The target was a calcium-binding protein from Nostocales.

Target sequence: MTTEYYTGTSGDDYFNYTGPNNLYAQGLGGNDFIWGNNGRDIIYGNEGNDTLKGYLGDDLLYGGAGDDILNGFGSGVEYDDLYGGEGADTFVLGDASGAFYKGAGNSLGYAAIWDFDWTQGDKIQVFGSANDYTLKSYPNIGDSGVVDIYYKGDRIGLVNNTANVIISQDFIFV

Starting minibinder sequence: QPEALEALFDGFPERFPDEEELLRPYRRFKDAIEEFRDNPEDEEAFFELREKLHRILDYLLDFMDR

Backbone model:
């Protein structure tokens, strides 16, 4: 397996990788759109308001500075690692078509959010309504706690840096 | 990054001294961190680290949910 490399410009870029390899991508400046494909992708938005999609595979998405949108989900079983960075970032765990990662069971997939910061306006985008979700908070795991996110009994997300996630304040329903 | 990942499991052997279903994947995660630290540009070491990380997280979260 080889890695395809992409480096954008200081302006707004659009890159949709359609090859079979893992993608290593950097948007640099500007408001960028970077889509991976079926590989285990590493995607950096860098500066600007970026939209990053990993699709299939266990992806690592770094928003960077600015208000970024991070969507690791493809279909099937996958574990995606999401870092928003600075700014008001959106971690996408669902869209109008439904909740992501659902049906994977106890051990099969989720989005891991590593730097959720509600004081910067970070949000978690999910499908449906608040009644579809259960949060389990573990304040004694790690330095600052962890929140486990369930959609109708299926784990779909994990916030790894805080035990303080509040559905009415931190979620966006679509 | 490796330091932040290790912090999630600080005190793990002391907190779960007889829980081999947690300690075995924990030790594998620690091995993967050391391999990555020794070979930080090795893609396979990076993938192994991420795989072992998510394995121990799965076991830990399931254990805590019991």
């Amino acid at each position: 397996m080889t890695t395809e490399y992409y480096t954008g410009t200081s302006g707004d870029d659009y890159f949709n990788y359609t090859g079979p390899n893992n993608l290593y991508a950097q948007g640099l400046g500007g408001n960028d759109f970077i889509w991976g494909n079926n590989g285990r992708d590493i995607i950096y938005g860098n500066e600007g308001n970026d939209t990053l999609k990993g699709y299939l595979g266990d992806d690592l998405l770094y928003g960077g500075a600015g208000d970024d949108i991070l969507n690791g989900f493809g279909s099937g079983v996958e574990y995606d690692d999401l870092y928003g960075g600075e700014g008001a970032d959106t971690f996408v765990l669902g869209d109008a078509s439904g909740a992501f990662y659902k049906g994977a069971g106890n051990s099969l997939g989720y989005a891991a959010i590593w730097d959720f910061d509600w004081t910067q306006g970070d949000k978690i985008q999910v499908f449906g309504s608040a009644n579809d979700y259960t949060l389990k908070s573990y304040p004694n795991i790690g330095d600052s706690g962890v929140v486990d996110i369930y959609y109708k009994g299926d784990r779909i997300g994990l916030v790894n840096n805080t035990a303080n996630v509040i559905i009415s304040q931190d979620f966006i329903f679509v | 990054q490796p330091e932040a990942l290790e912090a999630l499991f600080d005190g793990f052997p002391e907190r779960f001294p007889d829980e081999e279903e947690l300690l075995r994947p924990y030790r594998r995660f620690k091995d993967a961190i050391e391999e990555f630290r020794d070979n930080p540009e090795d893609e396979e070491a990076f993938f192994e680290l991420r795989e072992k990380l998510h394995r121990i997280l799965d076991y830990l979260l399931d254990f805590m949910d019991r």

All structures and binding outcomes described here were predicted by computer, and none was measured.

The first variant, E43N/L61N, replaced an acid and a leucine in the binder's third helix with asparagines. The starting design had no reliable placement on the target, so neither old residue had known partners. Predicted binding after E43N/L61N was worse than that of the starting design. The variant could not be placed either, leaving no contacts to explain the decline, and it was dropped.

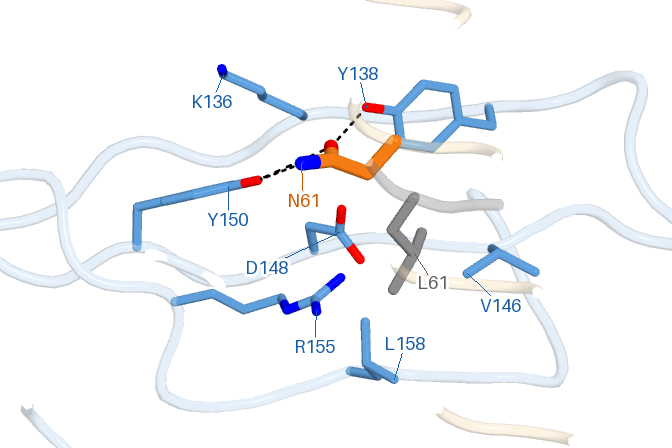
Binder mutation L61N near target Y138, R155 and L158, with the old side chain gray, the new one orange and the target's residues blue. Each close-up shows one of several predicted models, with close polar atoms joined by dashes; the discussion ignores those that don't recur across predictions.

D58P/M64L put a proline and a leucine into the same helix, again at positions whose contacts were unknown. With these mutations, predicted binding stayed about where it was. Proline usually disturbs a helix, but with the binding mode still unresolved, the tie said little about either position. The starting design was retained.

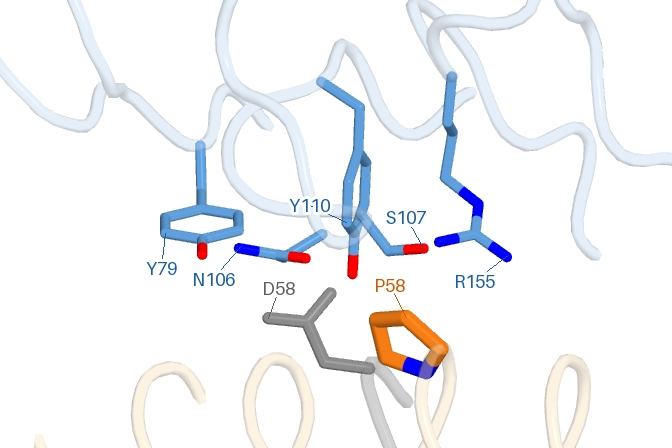
Binder mutation D58P, shown with target Y79, Y110 and R155.

A7E/D65E added an acid to the first helix and lengthened one near the end of the third, where no partners could yet be assigned. Modelled engagement of the target waned. The binder still had no dependable position, so the cause remained unclear, and both mutations were discarded.

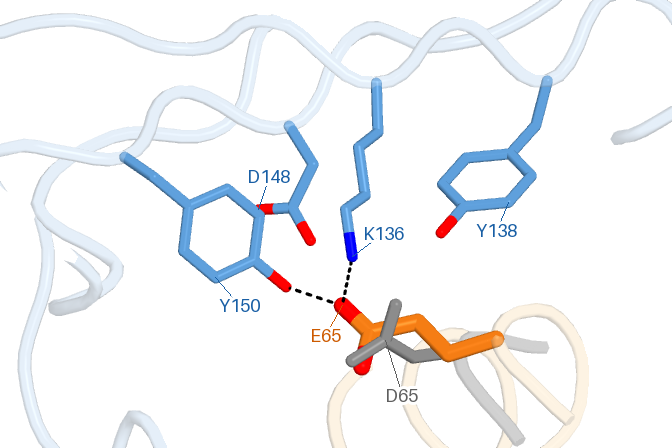
Binder mutation D65E, shown with target K136, Y138, D148 and Y150.

L53F exchanged a third-helix leucine, also without defined contacts, for a larger aromatic residue. With L53F, predicted binding improved. The binder now took up a well-defined position, with its F53 against target W114. A phenyl ring offers a broad, flat surface to a tryptophan, and that fit probably helped settle the helix on the target. This variant became the best design so far.

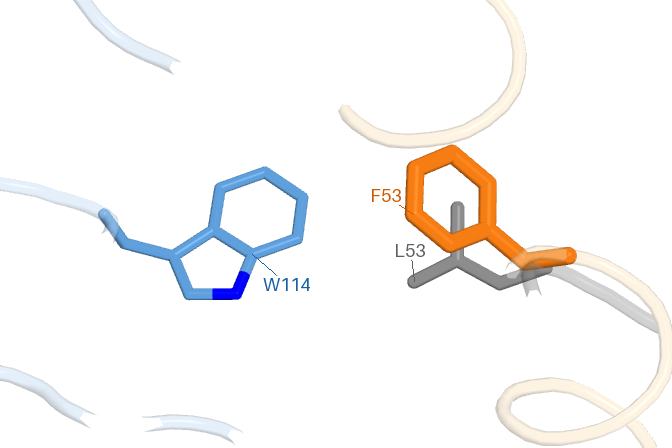
Binder mutation L53F beside target W114.

F47D/E51Q changed two residues one turn apart in the third helix. Binder F47 had rested on target R40, I42 and L60, while binder E51 had only grazed target R40 and D58. The computed outcome, relative to the best design so far, was a loss, and the binder could no longer be placed with confidence. A short, charged aspartate would be a poor cover for the greasy target I42 and L60, although removing the charge near target R40 may also have mattered. Neither mutation was kept.

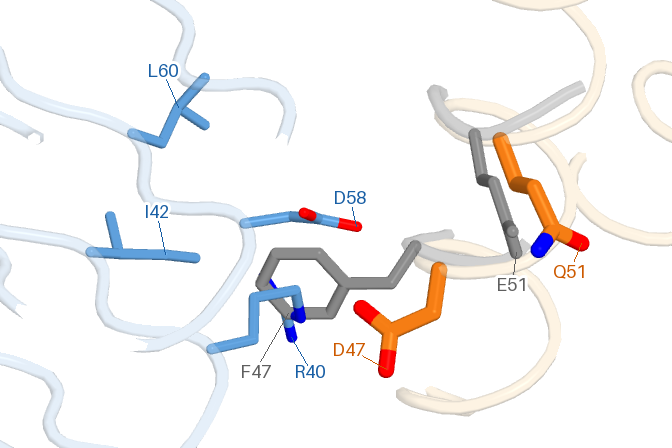
Binder mutations F47D/E51Q, shown with target R40, I42, D58 and L60.

L8Y/D65A altered both ends of the binder. In the first helix, L8 had leaned on target W114, and at the end of the third, D65 had formed a salt bridge with target K136. Binding after L8Y/D65A was predicted to be better than that of the best design so far. Binder Y8 kept the tryptophan contact, reached target I141 and G142, and hydrogen-bonded to the backbone of target N160. Binder A65 only brushed target K136, Y138 and Y150. Elsewhere, binder E48 gained a salt bridge to target R40 and binder R55 met target Y79, though binder E51 came close to the like-charged target D58. The tyrosine's wider reach plausibly outweighed the lost salt bridge, but the two mutations were not tested apart. Both were carried forward.

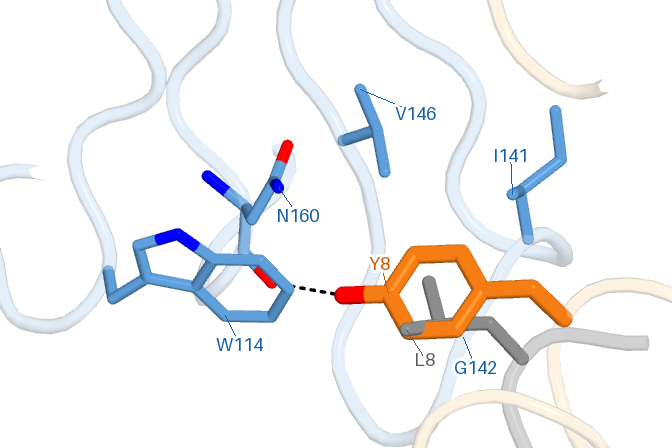
Binder mutation L8Y, shown with target W114, I141, G142 and N160.

L61E placed an acid where a third-helix leucine had nestled against target Y138, R155 and L158. Predicted binding went down sharply, and the model lost its clear binding mode. Although target R155 offered an opposite charge, its neighbours here were largely nonpolar, and stripping water from a carboxylate among them likely cost more than any salt bridge could repay. The leucine stayed.

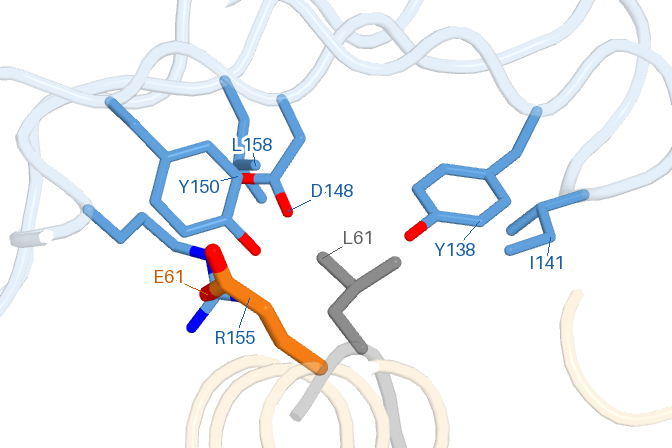
Binder mutation L61E laid onto the earlier design's pose, with target Y138, R155 and L158.

E43L replaced a glutamate early in the third helix that had hydrogen-bonded to target T3. Predicted engagement of the target by this variant intensified. Binder L43 made only light contact with target T3 and I42, and binder R50 lost its packing against target D81, so the contacts did not readily explain the gain. Leucine's strong preference for helices, or its compatibility with the nonpolar target I42, may have contributed. E43L joined the best design so far.

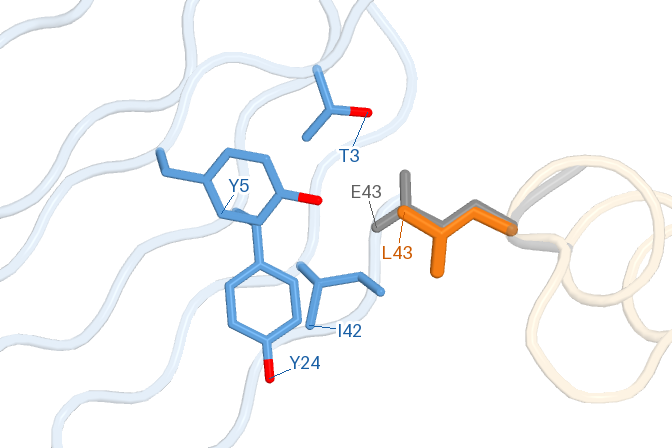
Binder mutation E43L, shown with target T3, Y5, Y24 and I42.

L57A/L61G shortened two leucines on successive turns of the third helix. Both had touched target L158, and binder L61 had also met target Y138 and R155. With this pair, modelled binding suffered. Binder A57 just reached target Y110 and R155, and binder G61 made only glancing contact with target D148, Y150 and R155. Contacts shifted in the first helix too, where Y8 traded target G142 for V146 and lost its hydrogen bond to the target N160 backbone. Uncovering target L158 was a likely cost, and glycine may also have loosened the helix. Both leucines were retained.

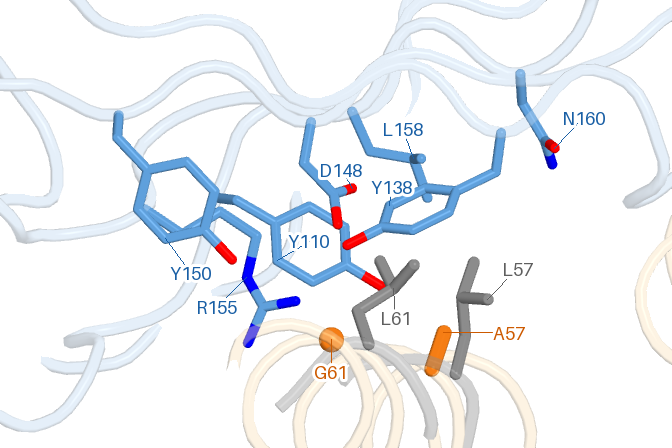
Binder mutations L57A/L61G, shown with target Y110, Y138, R155 and L158.

Y8F removed the hydroxyl from the binder tyrosine that lay against target W114, I141 and G142 and bonded to the backbone of target N160. Set against the best design so far, the predicted outcome was a wash. Binder F8 lacked the hydrogen bond, but it kept the packing and extended it to target V146 and N160. This suggested that the ring mattered more than the hydroxyl, or that the added packing made up for it. The design kept Y8.

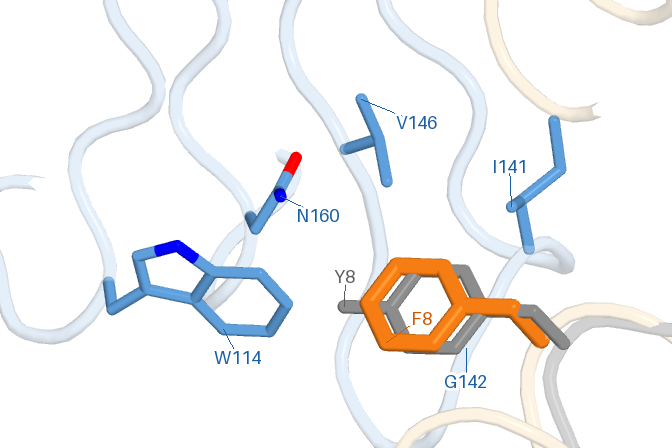
Binder mutation Y8F, shown with target W114, I141, G142, V146 and N160.

L61F put an aromatic ring in place of the leucine that sat among target Y138, R155 and L158. Computed binding after L61F was worse than that of the best design so far. Binder F61 still touched target Y138 and L158, lost target R155, and spread to target I141, V146 and D148. Touching more residues did not mean a better fit: the rigid ring may have been too bulky for the site, or poorly matched to the acidic target D148. The mutation was set aside.

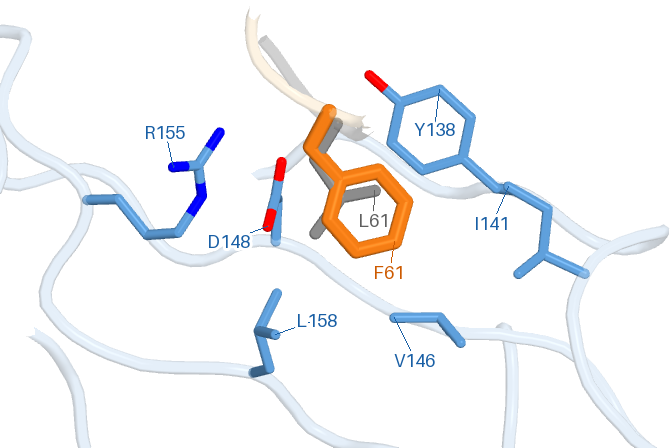
Binder mutation L61F, shown with target Y138, I141, V146, D148 and L158.

M64L, now on its own, swapped the methionine lying on target Y138 near the end of the third helix for a branched side chain. Predicted binding stayed put. Binder L64 lay on the same tyrosine, which apparently accepted either nonpolar partner of this size. The methionine remained.

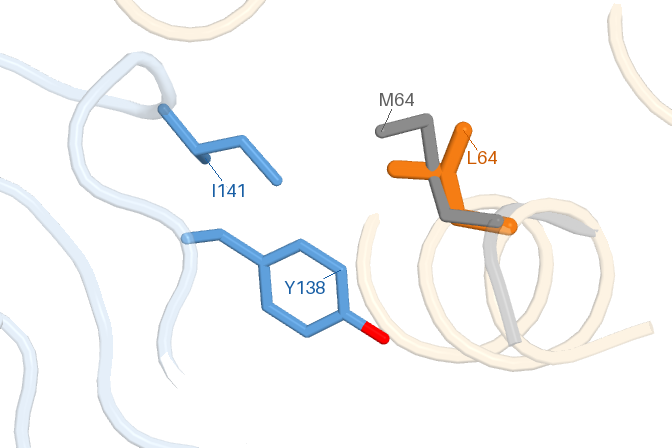
Binder mutation M64L beside target Y138 and I141.

H54L/R55I made two polar residues in the middle of the third helix hydrophobic. Binder H54 had fitted against target Y79, D81 and Y110, hydrogen-bonding to the latter two and making a further bond to Y110 through its backbone. Binder R55 had lain along target Y79. Modelled engagement of the target waned steeply, and no trustworthy arrangement of the complex emerged. A leucine side chain cannot form hydrogen bonds, so it probably left target D81 and Y110 without a partner, though R55I could have shared the blame. The pair was rejected.

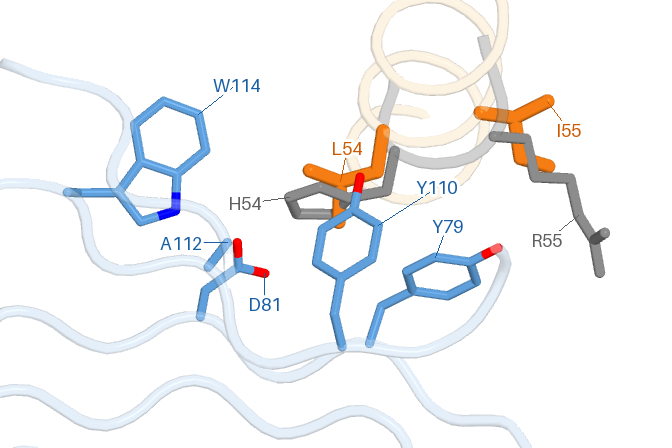
Binder mutations H54L/R55I, shown with target Y79, D81 and Y110.

D62T neutralised a third-helix aspartate that had formed a salt bridge with target R155 and had both touched and hydrogen-bonded to target N106. In the prediction, binding was essentially unaffected. Binder T62 hydrogen-bonded to target R155, while binder L61 lost contact with that arginine and binder Y8 picked up target V146. A neutral polar group thus seemed an adequate substitute for the charge. With no advantage to the change, D62 stayed.

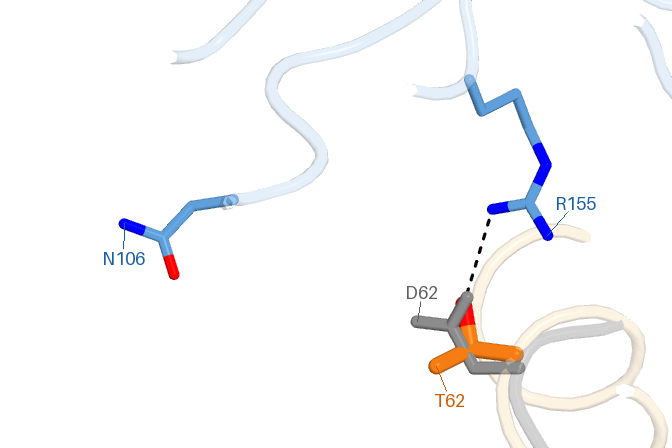
Binder mutation D62T beside target N106 and R155.

L57S introduced a small polar residue where the binder's leucine had pressed against target L158. The expected effect on binding, compared with the best design so far, was a loss. Binder S57 no longer reached that leucine and only skimmed target Y110. Farther along the helix, binder E48 lost its salt bridge to target R40 and binder R50 left target L60, while the contacts of binder Y8 rearranged. The leucine pairing probably helped seat the whole helix, which serine was too short and polar to do. L57 was kept.

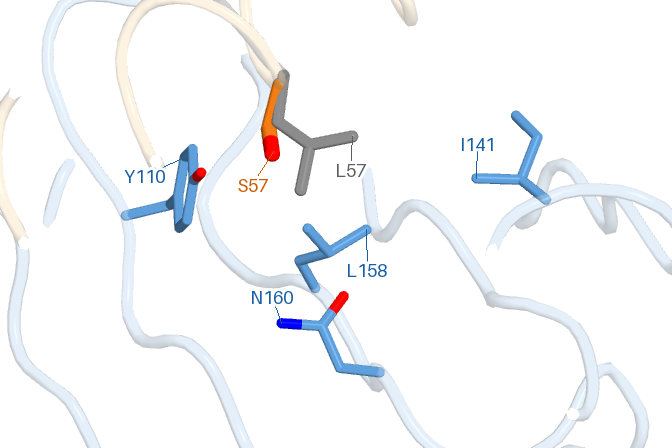
Binder mutation L57S, shown with target Y110, I141, L158 and N160.

F46K/D58S changed two well-separated positions in the third helix. Binder F46 had covered target L60. Binder D58 had packed against target Y79 and Y110, with a hydrogen bond to the former and a salt bridge to target R155. Predicted binding after F46K/D58S was better than that of the best design so far. Binder K46 still lay on target L60, presumably through its hydrocarbon stem, and binder S58 touched target S107 in place of the old partners. Binder Y8 added packing with target V146 and N160, and binder L43 settled onto target I42. The smaller serine may have let the binder sit more snugly, or the reduced negative charge may have suited a target face rich in aspartates. Neither mutation could be credited alone, and both were carried forward.

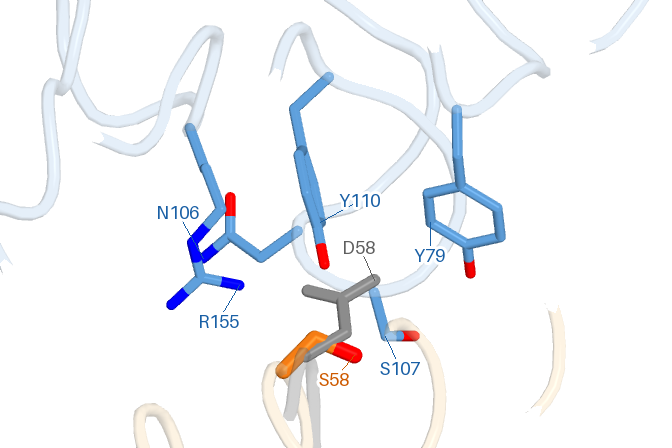
Binder mutation D58S, shown with target Y79, S107, Y110 and R155.

Y59N/M64W removed one aromatic residue from the third helix and added another. Binder Y59 had touched target S107, and binder M64 had rested on target Y138 and I141. With these mutations, computed binding held about level. Binder N59 had no lasting contact with the target, binder W64 only grazed target Y138 and I141, and binder S58 slipped off target S107. That these contacts could fade at little cost suggested they were peripheral, although opposing effects might have cancelled. The variant was not adopted.

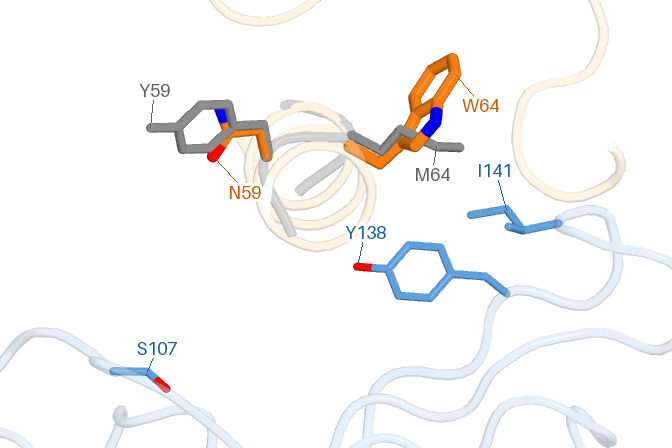
Binder mutations Y59N/M64W, shown with target S107, Y138 and I141.

H54V changed only the binder histidine that lay against target Y79 and Y110 and hydrogen-bonded to target D81 and Y110. Predicted engagement of the target fell away severely, and the binder's position became uncertain. Since binder R55 was intact, replacing the histidine was by itself enough for a large loss. Valine, like the leucine tried earlier, offers neither a flat ring nor side-chain hydrogen bonds, which this polar, aromatic site appeared to need. H54 stayed.

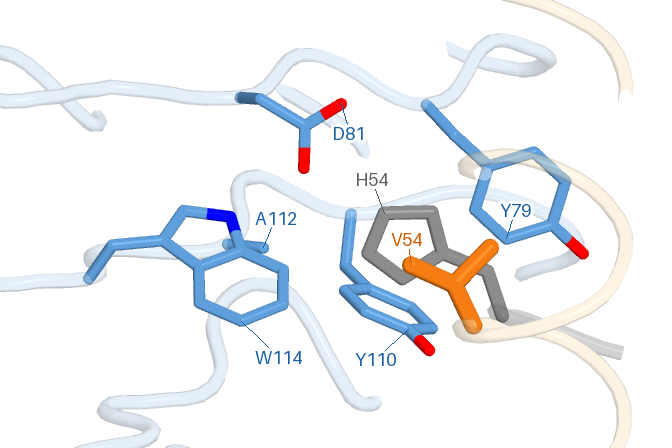
Binder mutation H54V, shown with target Y79, D81, Y110, A112 and W114.

A7Y/L57D enlarged a first-helix alanine that had just reached target G142 and D143, and put an acid in place of the leucine resting on target L158. With A7Y/L57D, modelled binding suffered greatly, and the complex had no reliable geometry. A charge against target L158 was the likelier cause, consistent with the loss after L57S, but crowding by the new tyrosine could not be excluded. Neither mutation was kept.

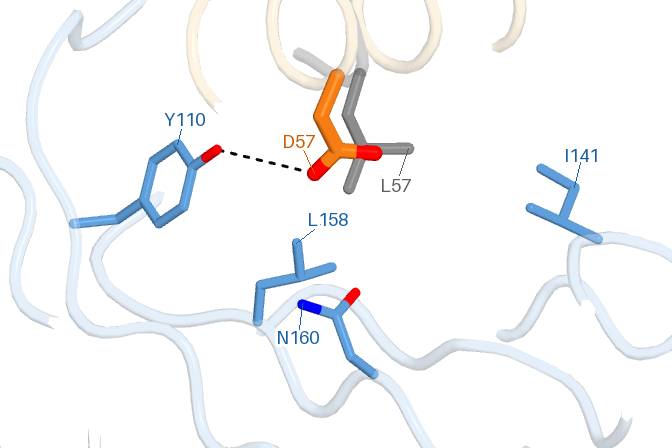
Binder mutation L57D, shown with target Y110, I141, L158 and N160.

The best design overall was L8Y/E43L/F46K/L53F/D58S/D65A. It was predicted to bind far better than the starting design, and its interface was modelled with confidence.

Final sequence: QPEALEAYFDGFPERFPDEEELLRPYRRFKDAIEEFRDNPEDLEAKFELREKFHRILSYLLDFMAR

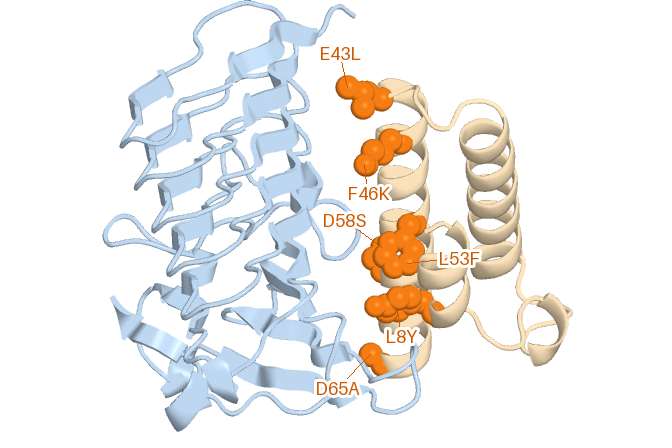
The whole final complex, with the target pale blue, the binder pale orange and the side chains that differ from the start as orange spheres.

Taken together, the predictions favoured a binder that laid its third helix across the target's strands, with a polar anchor set among hydrophobic contacts. That anchor was a histidine at binder position 54, hydrogen-bonded to target D81 and Y110. Target W114 was best served by aromatic rings: phenylalanine at binder position 53, and either tyrosine or phenylalanine at position 8, which also reached the target loop at I141 and G142. Leucines at binder positions 57 and 61 suited the patch around target L158 and Y138. At the other end, binder F47 covered target I42 and L60, while binder E44, E48 and E51 paired with target R40 and binder R50 with target D81, though of these only F47 and E51 were tested, and only together.

The models also favoured leucine over glutamate at binder position 43, and lysine at 46 combined with serine at 58. Binder positions 59, 62 and 64 tolerated the changes tried, and the salt bridges from positions 58 and 65 were given up in variants predicted to bind better. The changes to avoid, by these predictions, were an aliphatic residue at binder position 54, a small or polar one at 57, an acid or a bulkier ring at 61, and the joint loss of the ring at 47 and the charge at 51. The largest predicted losses came in variants that removed the histidine or put a negative charge in place of either leucine facing target L158.